# Editing a nanobody against a GYD domain-containing protein

The target is a GYD domain-containing protein.

Target sequence: MSTYIILSNLTDEGAKTLKHNPERIKEVNKEFEALGVKVLSQYAVLGPYDFVNIVEGPDNVQMARIAAELSSRGSVRVLTMAAIPIDEFIGSFQKKTDTAELVTSV

Starting nanobody, numbered sequentially along the chain: EVQLVESGGGLVQPGGSLTLSCAASGSSISDYSMAWYRQAPGKKRELVAGISPGDLTFYMDSVKGRFTISRDNAKNSVYLQMNSLRAEDTAVYYCAAFSTDRSLGDYWGQGTLVTVSS

Predicted complex (target, then binder):
């Protein structure tokens, strides 16, 4: 499981749906979960995107295919970013000694 | 309105195989994400496998490589092939249908019991 940030915009069709049934924003989460995506947090945002979702997903290929299926339905357009939690990124520098030992012990 | 009926459960020895079927009626499942869940006695229901309308699949880690979800939209059915069964796979298995369209709703079957025991 890896962390992803999903930035999304409503299409014209998605905006019409939202006007009539705003609860659909949360209902998408059930379909995500059936495909192995756990929504950790969700925000409506201001700026060039409409929504931000922080999720855990299985892998890059699965997430790319989910994004393609969502876009094909015409309600949203998405940008998916693979994300590394900052503590994991920082910790990778501390574990280089163990990895370097394995690589340089020739 | 979709009605889901599971079948194919039963008693099987460890290492054995079963195929679960989920027959849908009332409406086509072609636009639904379909999933199999299971619930063992005293445990919460858990996702086992899922399949999107575009045949993208997901498996929980403990069943990956042993179980295969598939769908046949022409037969309006979903299947779970379960191989190399273990005692911990003993549970009631439920078929479910999910869609992003609220007017279609979420639907669940009544479940089929799988018992893995020598």
């Amino acid at each position: 499981m890896s962390t992803y940030i999903i930035l999304s915009n409503l299409t014209d069709e998605g905006a019409k749906t939202l006007k009539h049934n705003p609860e659909r924003i949360k209902e998408v989460n059930k379909e995500f979960e059936a495909l192995g995506v756990k929504v950790l947090s969700q925000y409506a945002v201001l700026g060039p995107y409409d929504f931000v979702n922080i999720v855990e997903g299985p892998d890059n290929v699965q997430m790319a295919r989910i994004a393609a299926e969502l876009s094909s339905r015409g309600s949203v357009r998405v940008l998916t970013m693979a994300a590394i939690p900052i503590d994991e990124f920082i910790g990778s520098f501390q574990k280089k000694t163990d990895t370097a030992e394995l690589v340089t012990s020739v | 309105e979709v009605q889901l009926v599971e079948s194919g459960g039963g008693l099987v020895q460890p290492g054995g195989s079963l195929t679960l079927s989920c027959a849908a009626s009332g409406s086509s499942i072609s636009d639904y994400s379909m999933a199999w869940y299971r619930q063992a006695p005293g445990k919460k229901r858990e996702l086992v496998a899922g399949i999107s309308p575009g045949d993208l699949t997901f498996y929980m880690d403990s069943v990956k490589g042993r179980f295969t979800i598939s769908r046949d939209n022409a037969k309006n059915s979903v299947y779970l092939q379960m191989n190399s069964l273990r005692a911990e796979d003993t549970a009631v298995y439920y078929c479910a249908a999910f869609s992003t369209d609220r007017s279609l709703g979420d639907y669940w079957g009544q479940g089929t019991l799988v018992t893995v025991s020598s």

All structures and outcomes here are computed predictions, not experimental measurements.

## Trial 1: Ser33His and Arg102Ile

Would you expect the binder edits Ser33His and Arg102Ile to destabilise the complex?

Prediction: Yes, it is likely to be greatly destabilised. In the starting nanobody, Ser33 in CDR1 hydrogen-bonds to and rests against target Glu31, while Arg102 in CDR3 only grazes target Arg24. The variant has no reliably modelled position on the target, and neither edit can be blamed alone. The starting nanobody remains the working design.

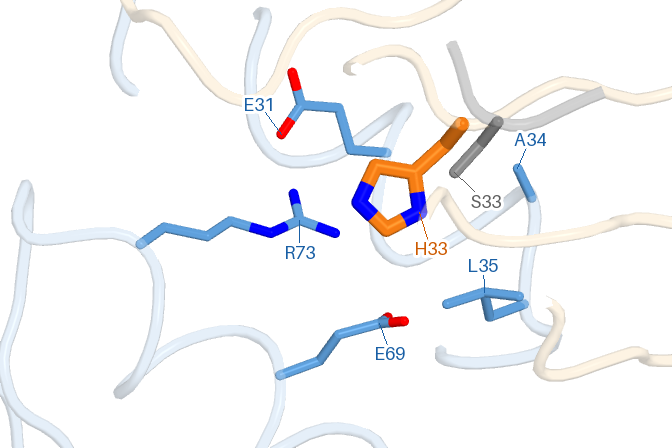
Ser33His is shown with the old side chain in grey, the new one in orange, and target residues including Glu31, Ala34 and Leu35 in blue. In every panel, a dashed line is a polar contact in that particular model; the text follows the consensus of the predictions, so the two can differ.

## Trial 2: Leu56Glu

Does Leu56Glu reduce how well the binder holds onto the target?

Prediction: Yes, the expected hold is far weaker. Binder Leu56, in CDR2, lies against target Gln62, Arg65 and Ile66; with glutamate, no convincing complex emerges. Despite the nearby arginine, this patch probably needs nonpolar packing more than a negative charge. Leucine stays.

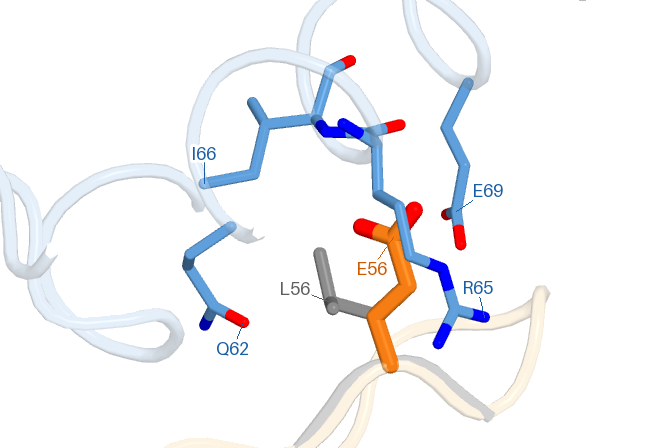
Leu56Glu is shown beside target Gln62, Arg65, Ile66 and Glu69.

## Trial 3: Ser33Arg and Asp101Pro

Do Ser33Arg and Asp101Pro undermine what the working design already does well?

Prediction: Yes, they severely undermine modelled binding, and both are dropped. Binder Ser33 bonds to target Glu31, and Asp101 in CDR3 skims target Arg24, but their replacements cannot be placed with confidence. Arginine may be too long for the serine's space, or proline may distort CDR3.

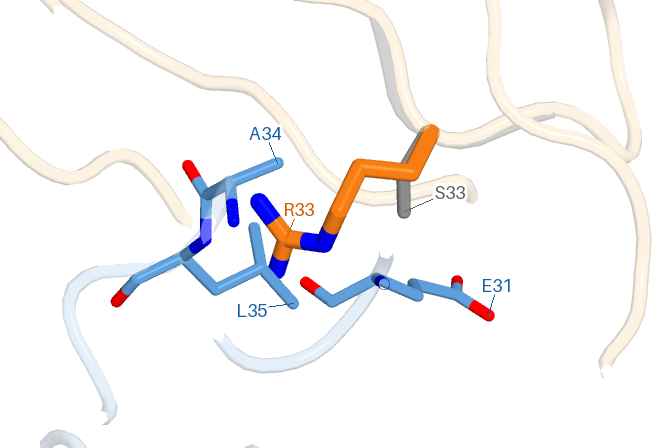
Ser33Arg is shown with target Glu31, Ala34 and Leu35.

## Trial 4: Pro53Lys

What is Pro53Lys likely to do to binding?

Prediction: Likely diminish it sharply. Binder Pro53, in CDR2, has only glancing contact with target Glu31, Glu69 and Arg73, and the lysine variant yields no trustworthy bound structure. Those slight contacts do not explain the loss, though proline's ring may hold the loop in shape. Proline stays.

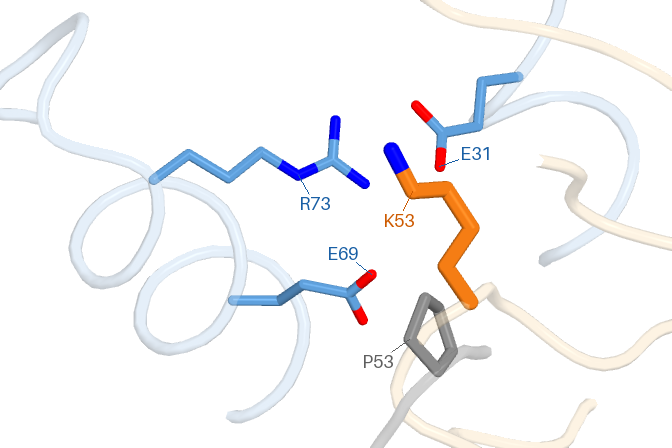
Pro53Lys is shown near target Glu31, Glu69 and Arg73.

## Trial 5: Ser33Lys and Asp101Trp

Up, down, or flat: where does binding go after Ser33Lys and Asp101Trp?

Prediction: Far down, so neither edit is kept. The modelled complex is too uncertain to show what replaces the serine's bond to target Glu31 or the aspartate's light touch on target Arg24. Histidine, arginine and lysine at binder position 33 all accompany large losses, suggesting limited room, although each comes with a second edit.

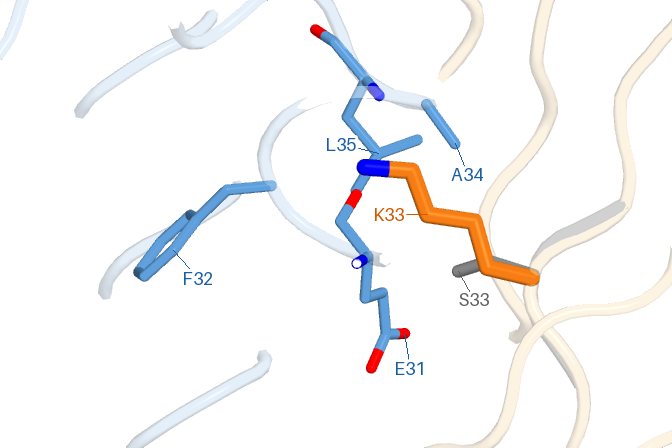
Ser33Lys is shown with target Glu31, Phe32, Ala34 and Leu35.

## Trial 6: Gly50Ile and Phe98Tyr

Do Gly50Ile and Phe98Tyr represent an improvement in binding?

Prediction: No, a large computed regression, and both are discarded. Binder Gly50, in CDR2, just reaches target Ala34 and Leu35, while Phe98 in CDR3 leans on that same alanine. The variant finds no dependable docking position. A branched side chain or an added hydroxyl could crowd this target helix.

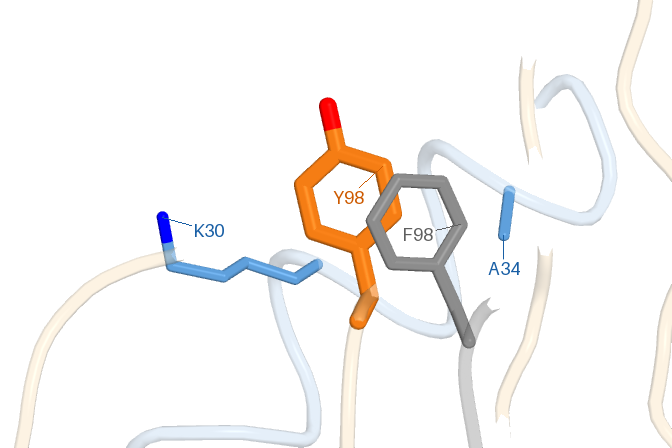
Phe98Tyr is shown beside target Lys30 and Ala34.

## Trial 7: Ser52Tyr and Phe58Gln

Would you expect Ser52Tyr and Phe58Gln to destabilise the complex?

Prediction: Yes, probably severely, so the working design stands. In CDR2, Ser52 touches target Leu35 and hydrogen-bonds to target Glu69, while Phe58 covers target Leu35 and Gly36. The new contacts cannot be reliably modelled. Tyrosine may overfill the serine's site, but glutamine could also contribute.

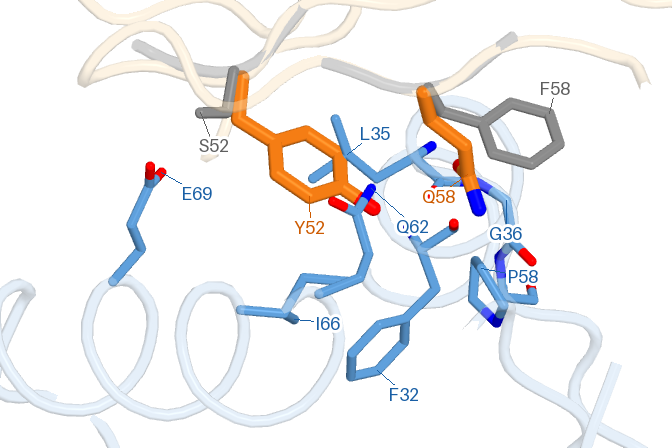
Ser52Tyr and Phe58Gln are shown among target residues including Leu35, Gly36, Ile66 and Glu69.

## Trial 8: Asp101Tyr

Does Asp101Tyr loosen the binder's hold on the target?

Prediction: No, the expected hold is about the same. Where aspartate only skims target Arg24, the tyrosine residue makes a backbone hydrogen bond to it and packs against target Arg24, Val28 and Ser75. Binder Gly54, however, loses its backbone bond to target Arg65, perhaps offsetting the gain. The edit is not adopted.

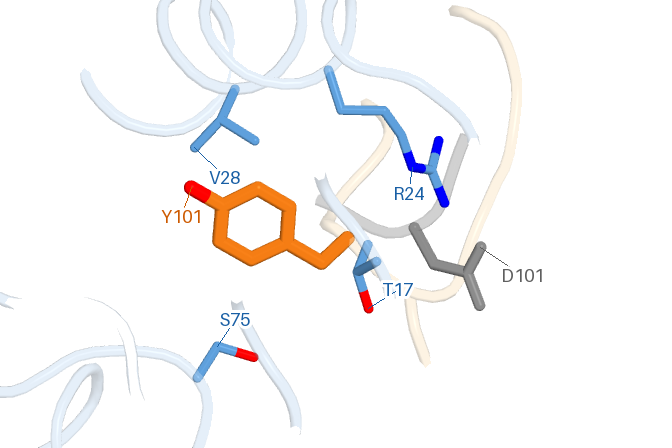
Asp101Tyr is shown with target Thr17, Arg24, Val28 and Ser75.

## Trial 9: Thr57Gln

Does Thr57Gln undermine what the working design does well?

Prediction: No, modelled binding keeps pace. Binder Thr57, in CDR2, bonds through its backbone to target Gln62, which the new glutamine scarcely reaches. In possible compensation, binder Phe98 and Thr100 gain contacts with target Glu31, and binder Arg102 settles against target Thr17. Threonine stays.

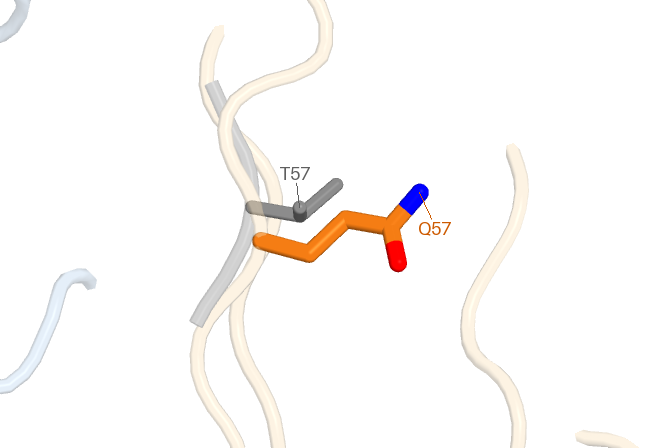
Thr57Gln is shown with no target residue close enough to be drawn.

## Trial 10: Thr100Tyr and Asp101Gln

What are Thr100Tyr and Asp101Gln likely to do to binding?

Prediction: Likely little or nothing. In CDR3, Tyr100 preserves threonine's backbone bond to target Arg24 and its packing against target Val28. Binder Gln101 meets target Arg73 and hydrogen-bonds to its backbone, but binder Gly54 loses its bond to target Arg65. This looks like an even exchange, and neither edit is kept.

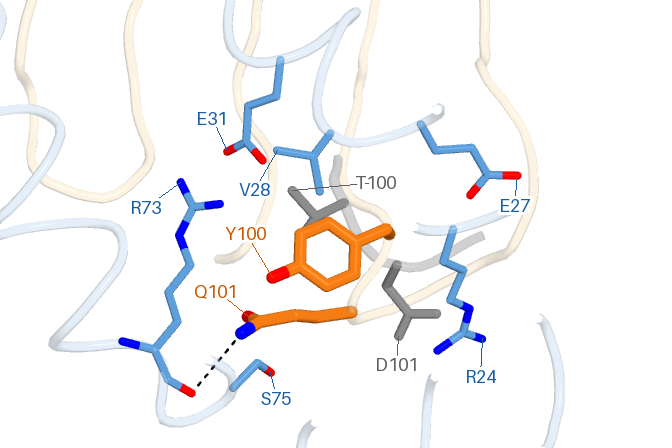
Thr100Tyr and Asp101Gln are shown with target residues including Arg24, Val28 and Arg73.

## Trial 11: Ile51Leu

Up, down, or flat: where does binding go after Ile51Leu?

Prediction: Down, so isoleucine stays. Binder Ile51, in CDR2, hardly contacts target Leu35, and the leucine variant has no well-defined placement. The contacts offer no explanation; isoleucine's branching close to the backbone may help support CDR2.

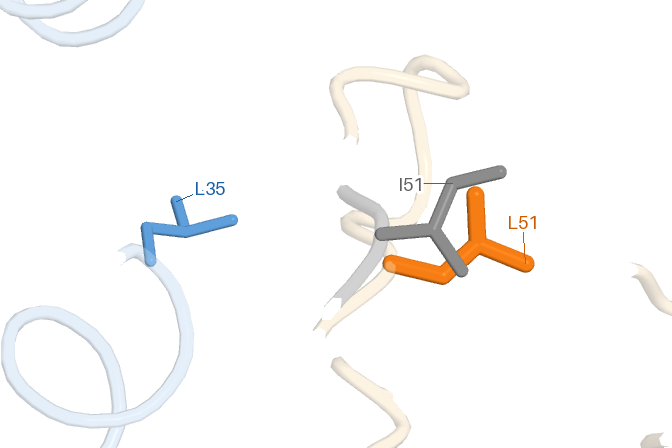
Ile51Leu is shown near target Leu35.

## Trial 12: Arg102Phe

Does Arg102Phe represent an improvement in binding?

Prediction: Yes, a computed improvement, and this variant becomes the working design. Arginine merely brushes target Arg24, a like charge. Phenylalanine nestles among target Leu10, Gly14, Thr17, Leu18, Arg24, Val28, Ser75 and Val76, and its backbone hydrogen-bonds to that serine. Filling this largely nonpolar pocket probably drives the gain. Binder Phe98 also gains packing, and binder Thr100 hydrogen bonds, with target Glu31, while binder Thr57 loses its bond to target Gln62.

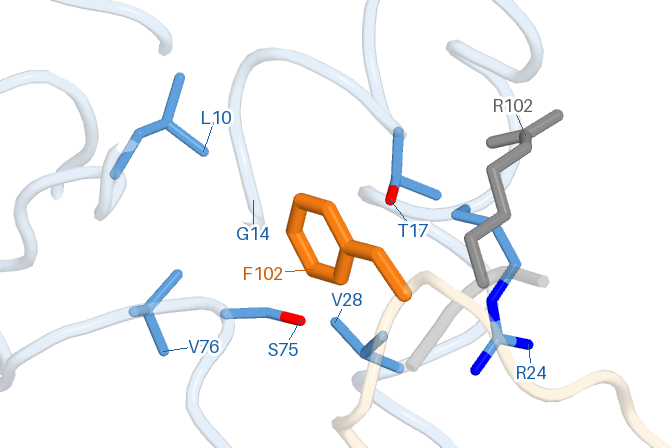
Arg102Phe is shown among target Leu10, Gly14, Thr17, Arg24, Val28, Ser75 and Val76.

## Trial 13: Asp101Thr and Ser103Tyr

Would you expect Asp101Thr and Ser103Tyr to destabilise the complex?

Prediction: Yes, it is likely to be much less stable. Binder Thr101 retains the backbone bond that aspartate now makes to target Arg24. Binder Ser103 lightly touches target Thr17 and Ser75, whereas tyrosine lies against target Glu13. These modest changes do not account for so large a loss. Both edits are dropped.

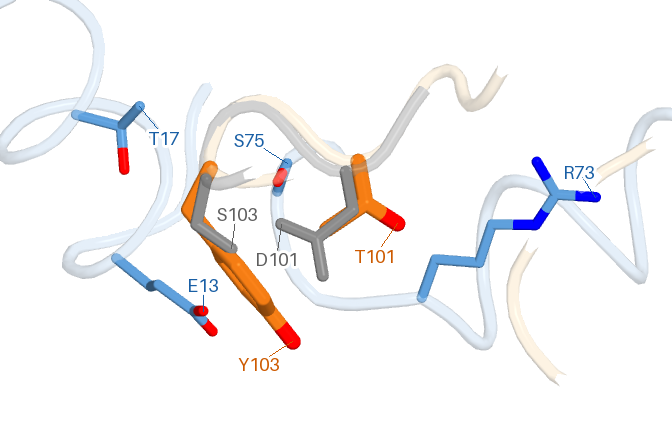
Asp101Thr and Ser103Tyr are shown with target Glu13, Thr17, Arg73 and Ser75.

## Trial 14: Pro53Glu and Phe98Asp

Do Pro53Glu and Phe98Asp reduce how well the binder holds on?

Prediction: Yes, the expected hold is greatly reduced, and neither is kept. Binder Pro53 now rests on target Arg73, and binder Phe98 spans target Lys30, Glu31 and Ala34. No credible bound arrangement emerges for the variant. The edits remove nonpolar surface and may place repelling charges near target Glu31.

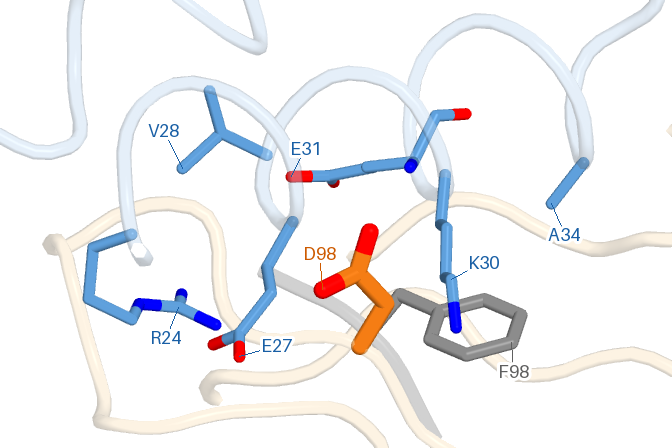
Phe98Asp is shown with target residues including Glu27, Lys30, Glu31 and Ala34.

## Trial 15: Phe102Leu and Ser103Leu

Do Phe102Leu and Ser103Leu undermine the working design?

Prediction: No, modelled binding keeps pace. Binder Leu102 contacts target Gly14, Thr17, Arg24, Ile25 and Ser75 and keeps the backbone bond to that serine, while binder Leu103 adds packing against target Glu13 and Thr17. Binder Thr100 gains contacts with target Phe32 and Arg73 as binder Pro53 loses its packing on the latter. The pocket seems not to require an aromatic ring, at least alongside the second leucine. The working design is unchanged.

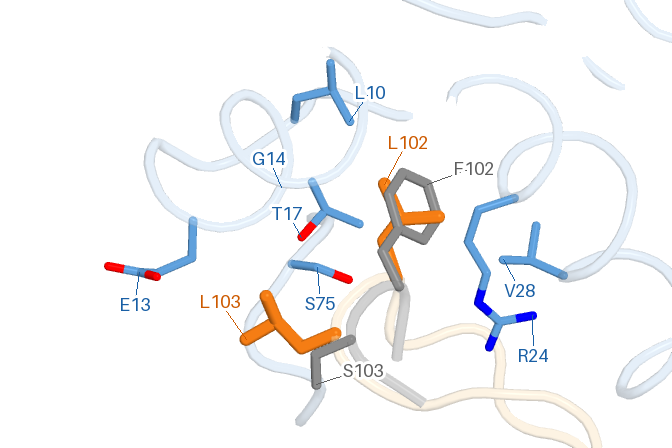
Phe102Leu and Ser103Leu are shown with target residues including Glu13, Gly14, Thr17, Arg24 and Ser75.

## Trial 16: Phe58Asn and Asp106Asn

What are Phe58Asn and Asp106Asn likely to do to binding?

Prediction: Likely enhance it greatly, and both join the working design. Binder Asn58 keeps phenylalanine's packing against target Leu35 and Gly36 and adds a hydrogen bond to the backbone of target Ala34.

In CDR3, Asp106 forms a salt bridge with target Arg24 but sits near the like charge of target Glu27. Neutral asparagine hydrogen-bonds to the arginine and to the glutamate's backbone, and also packs against the glutamate. Binder Phe102 loses contact with target Val76. Relieved repulsion and new backbone bonds plausibly explain the gain, but neither edit is tested alone.

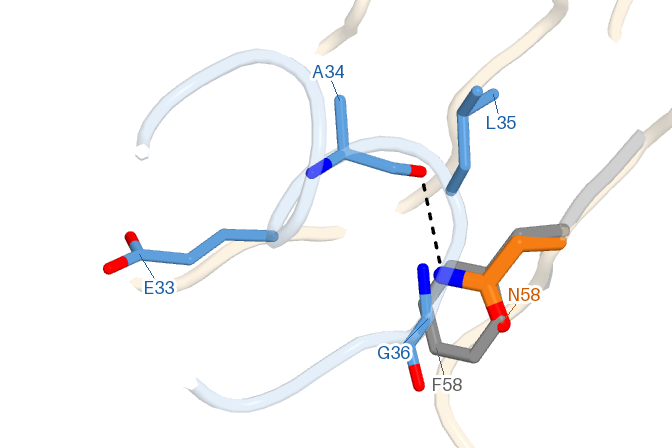
Phe58Asn is shown beside target Glu33, Ala34, Leu35 and Gly36.

## Trial 17: Phe102Tyr

Up, down, or flat: where does binding go after Phe102Tyr?

Prediction: Roughly flat. Tyrosine keeps phenylalanine's pocket contacts and backbone bonds to target Arg24 and Ser75, and also reaches target Leu18 and Val76. The cost of burying a hydroxyl may cancel the extra packing. Phenylalanine stays.

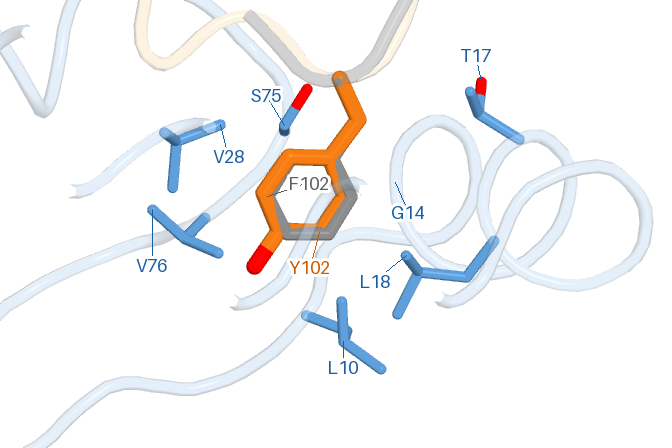
Phe102Tyr is shown among target Leu10, Gly14, Thr17, Leu18, Val28, Ser75 and Val76.

## Trial 18: Gly50Phe

Does Gly50Phe represent an improvement in binding?

Prediction: No, a large computed regression, so glycine stays. Binder Gly50 grazes target Ala34, and with phenylalanine the nanobody cannot be confidently positioned. Together with the variant containing Gly50Ile, this suggests that having no side chain here lets the target helix approach closely.

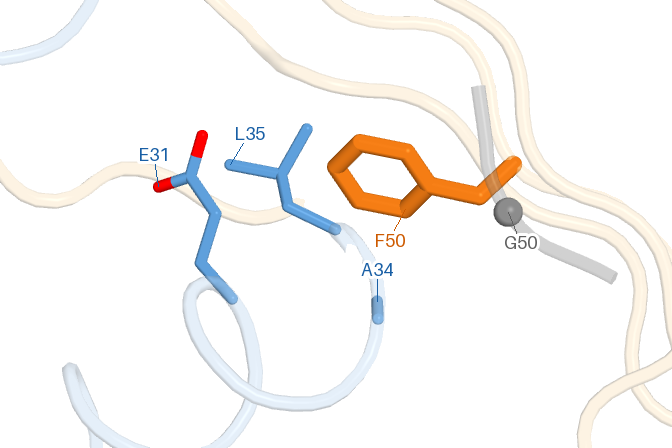
Gly50Phe is shown with target Glu31, Ala34 and Leu35.

## The overall best design

The best design carries Phe58Asn, Arg102Phe and Asp106Asn. It is predicted to bind far better than the starting nanobody, with a confidently modelled interface.

Final sequence: EVQLVESGGGLVQPGGSLTLSCAASGSSISDYSMAWYRQAPGKKRELVAGISPGDLTNYMDSVKGRFTISRDNAKNSVYLQMNSLRAEDTAVYYCAAFSTDFSLGNYWGQGTLVTVSS

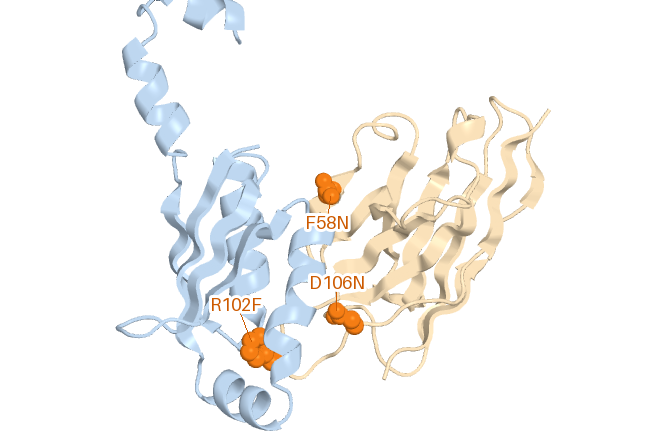
The whole final complex is shown with the target in pale blue, the binder in pale orange, and side chains that differ from the start as orange spheres.

## What this target wants from a binder

In CDR3, the predictions favour a sizeable, mostly nonpolar side chain at position 102, in the pocket around target Gly14, Thr17, Arg24 and Ser75. Phenylalanine and tyrosine do about equally well, as does leucine paired with Ser103Leu. Binder Phe98 and Thr100 pack along the helix bearing target Glu31, while the CDR3 backbone hydrogen-bonds to target Arg24.

The predictions also favour neutral asparagines at binder positions 58 and 106, taken together, where they can bond to the target's backbone. The rest of the interface keeps small hydrogen-bonding serines at binder positions 33 and 52, facing target Glu31 and Glu69 respectively. Nonpolar binder Leu47 meets target Ala34, binder Pro53 meets target Arg73, and binder Leu56 covers target Arg65 and Ile66.

On the binder, the predictions argue against bulk at 50, leucine at 51, lysine at 53 and glutamate at 56. Paired edits also cast doubt on large side chains at 33 and 52, acids at 53 and 98, and Asp101Thr with Ser103Tyr. Avoid assuming that a residue with little target contact is free to change, or that extra contacts will always improve predicted binding.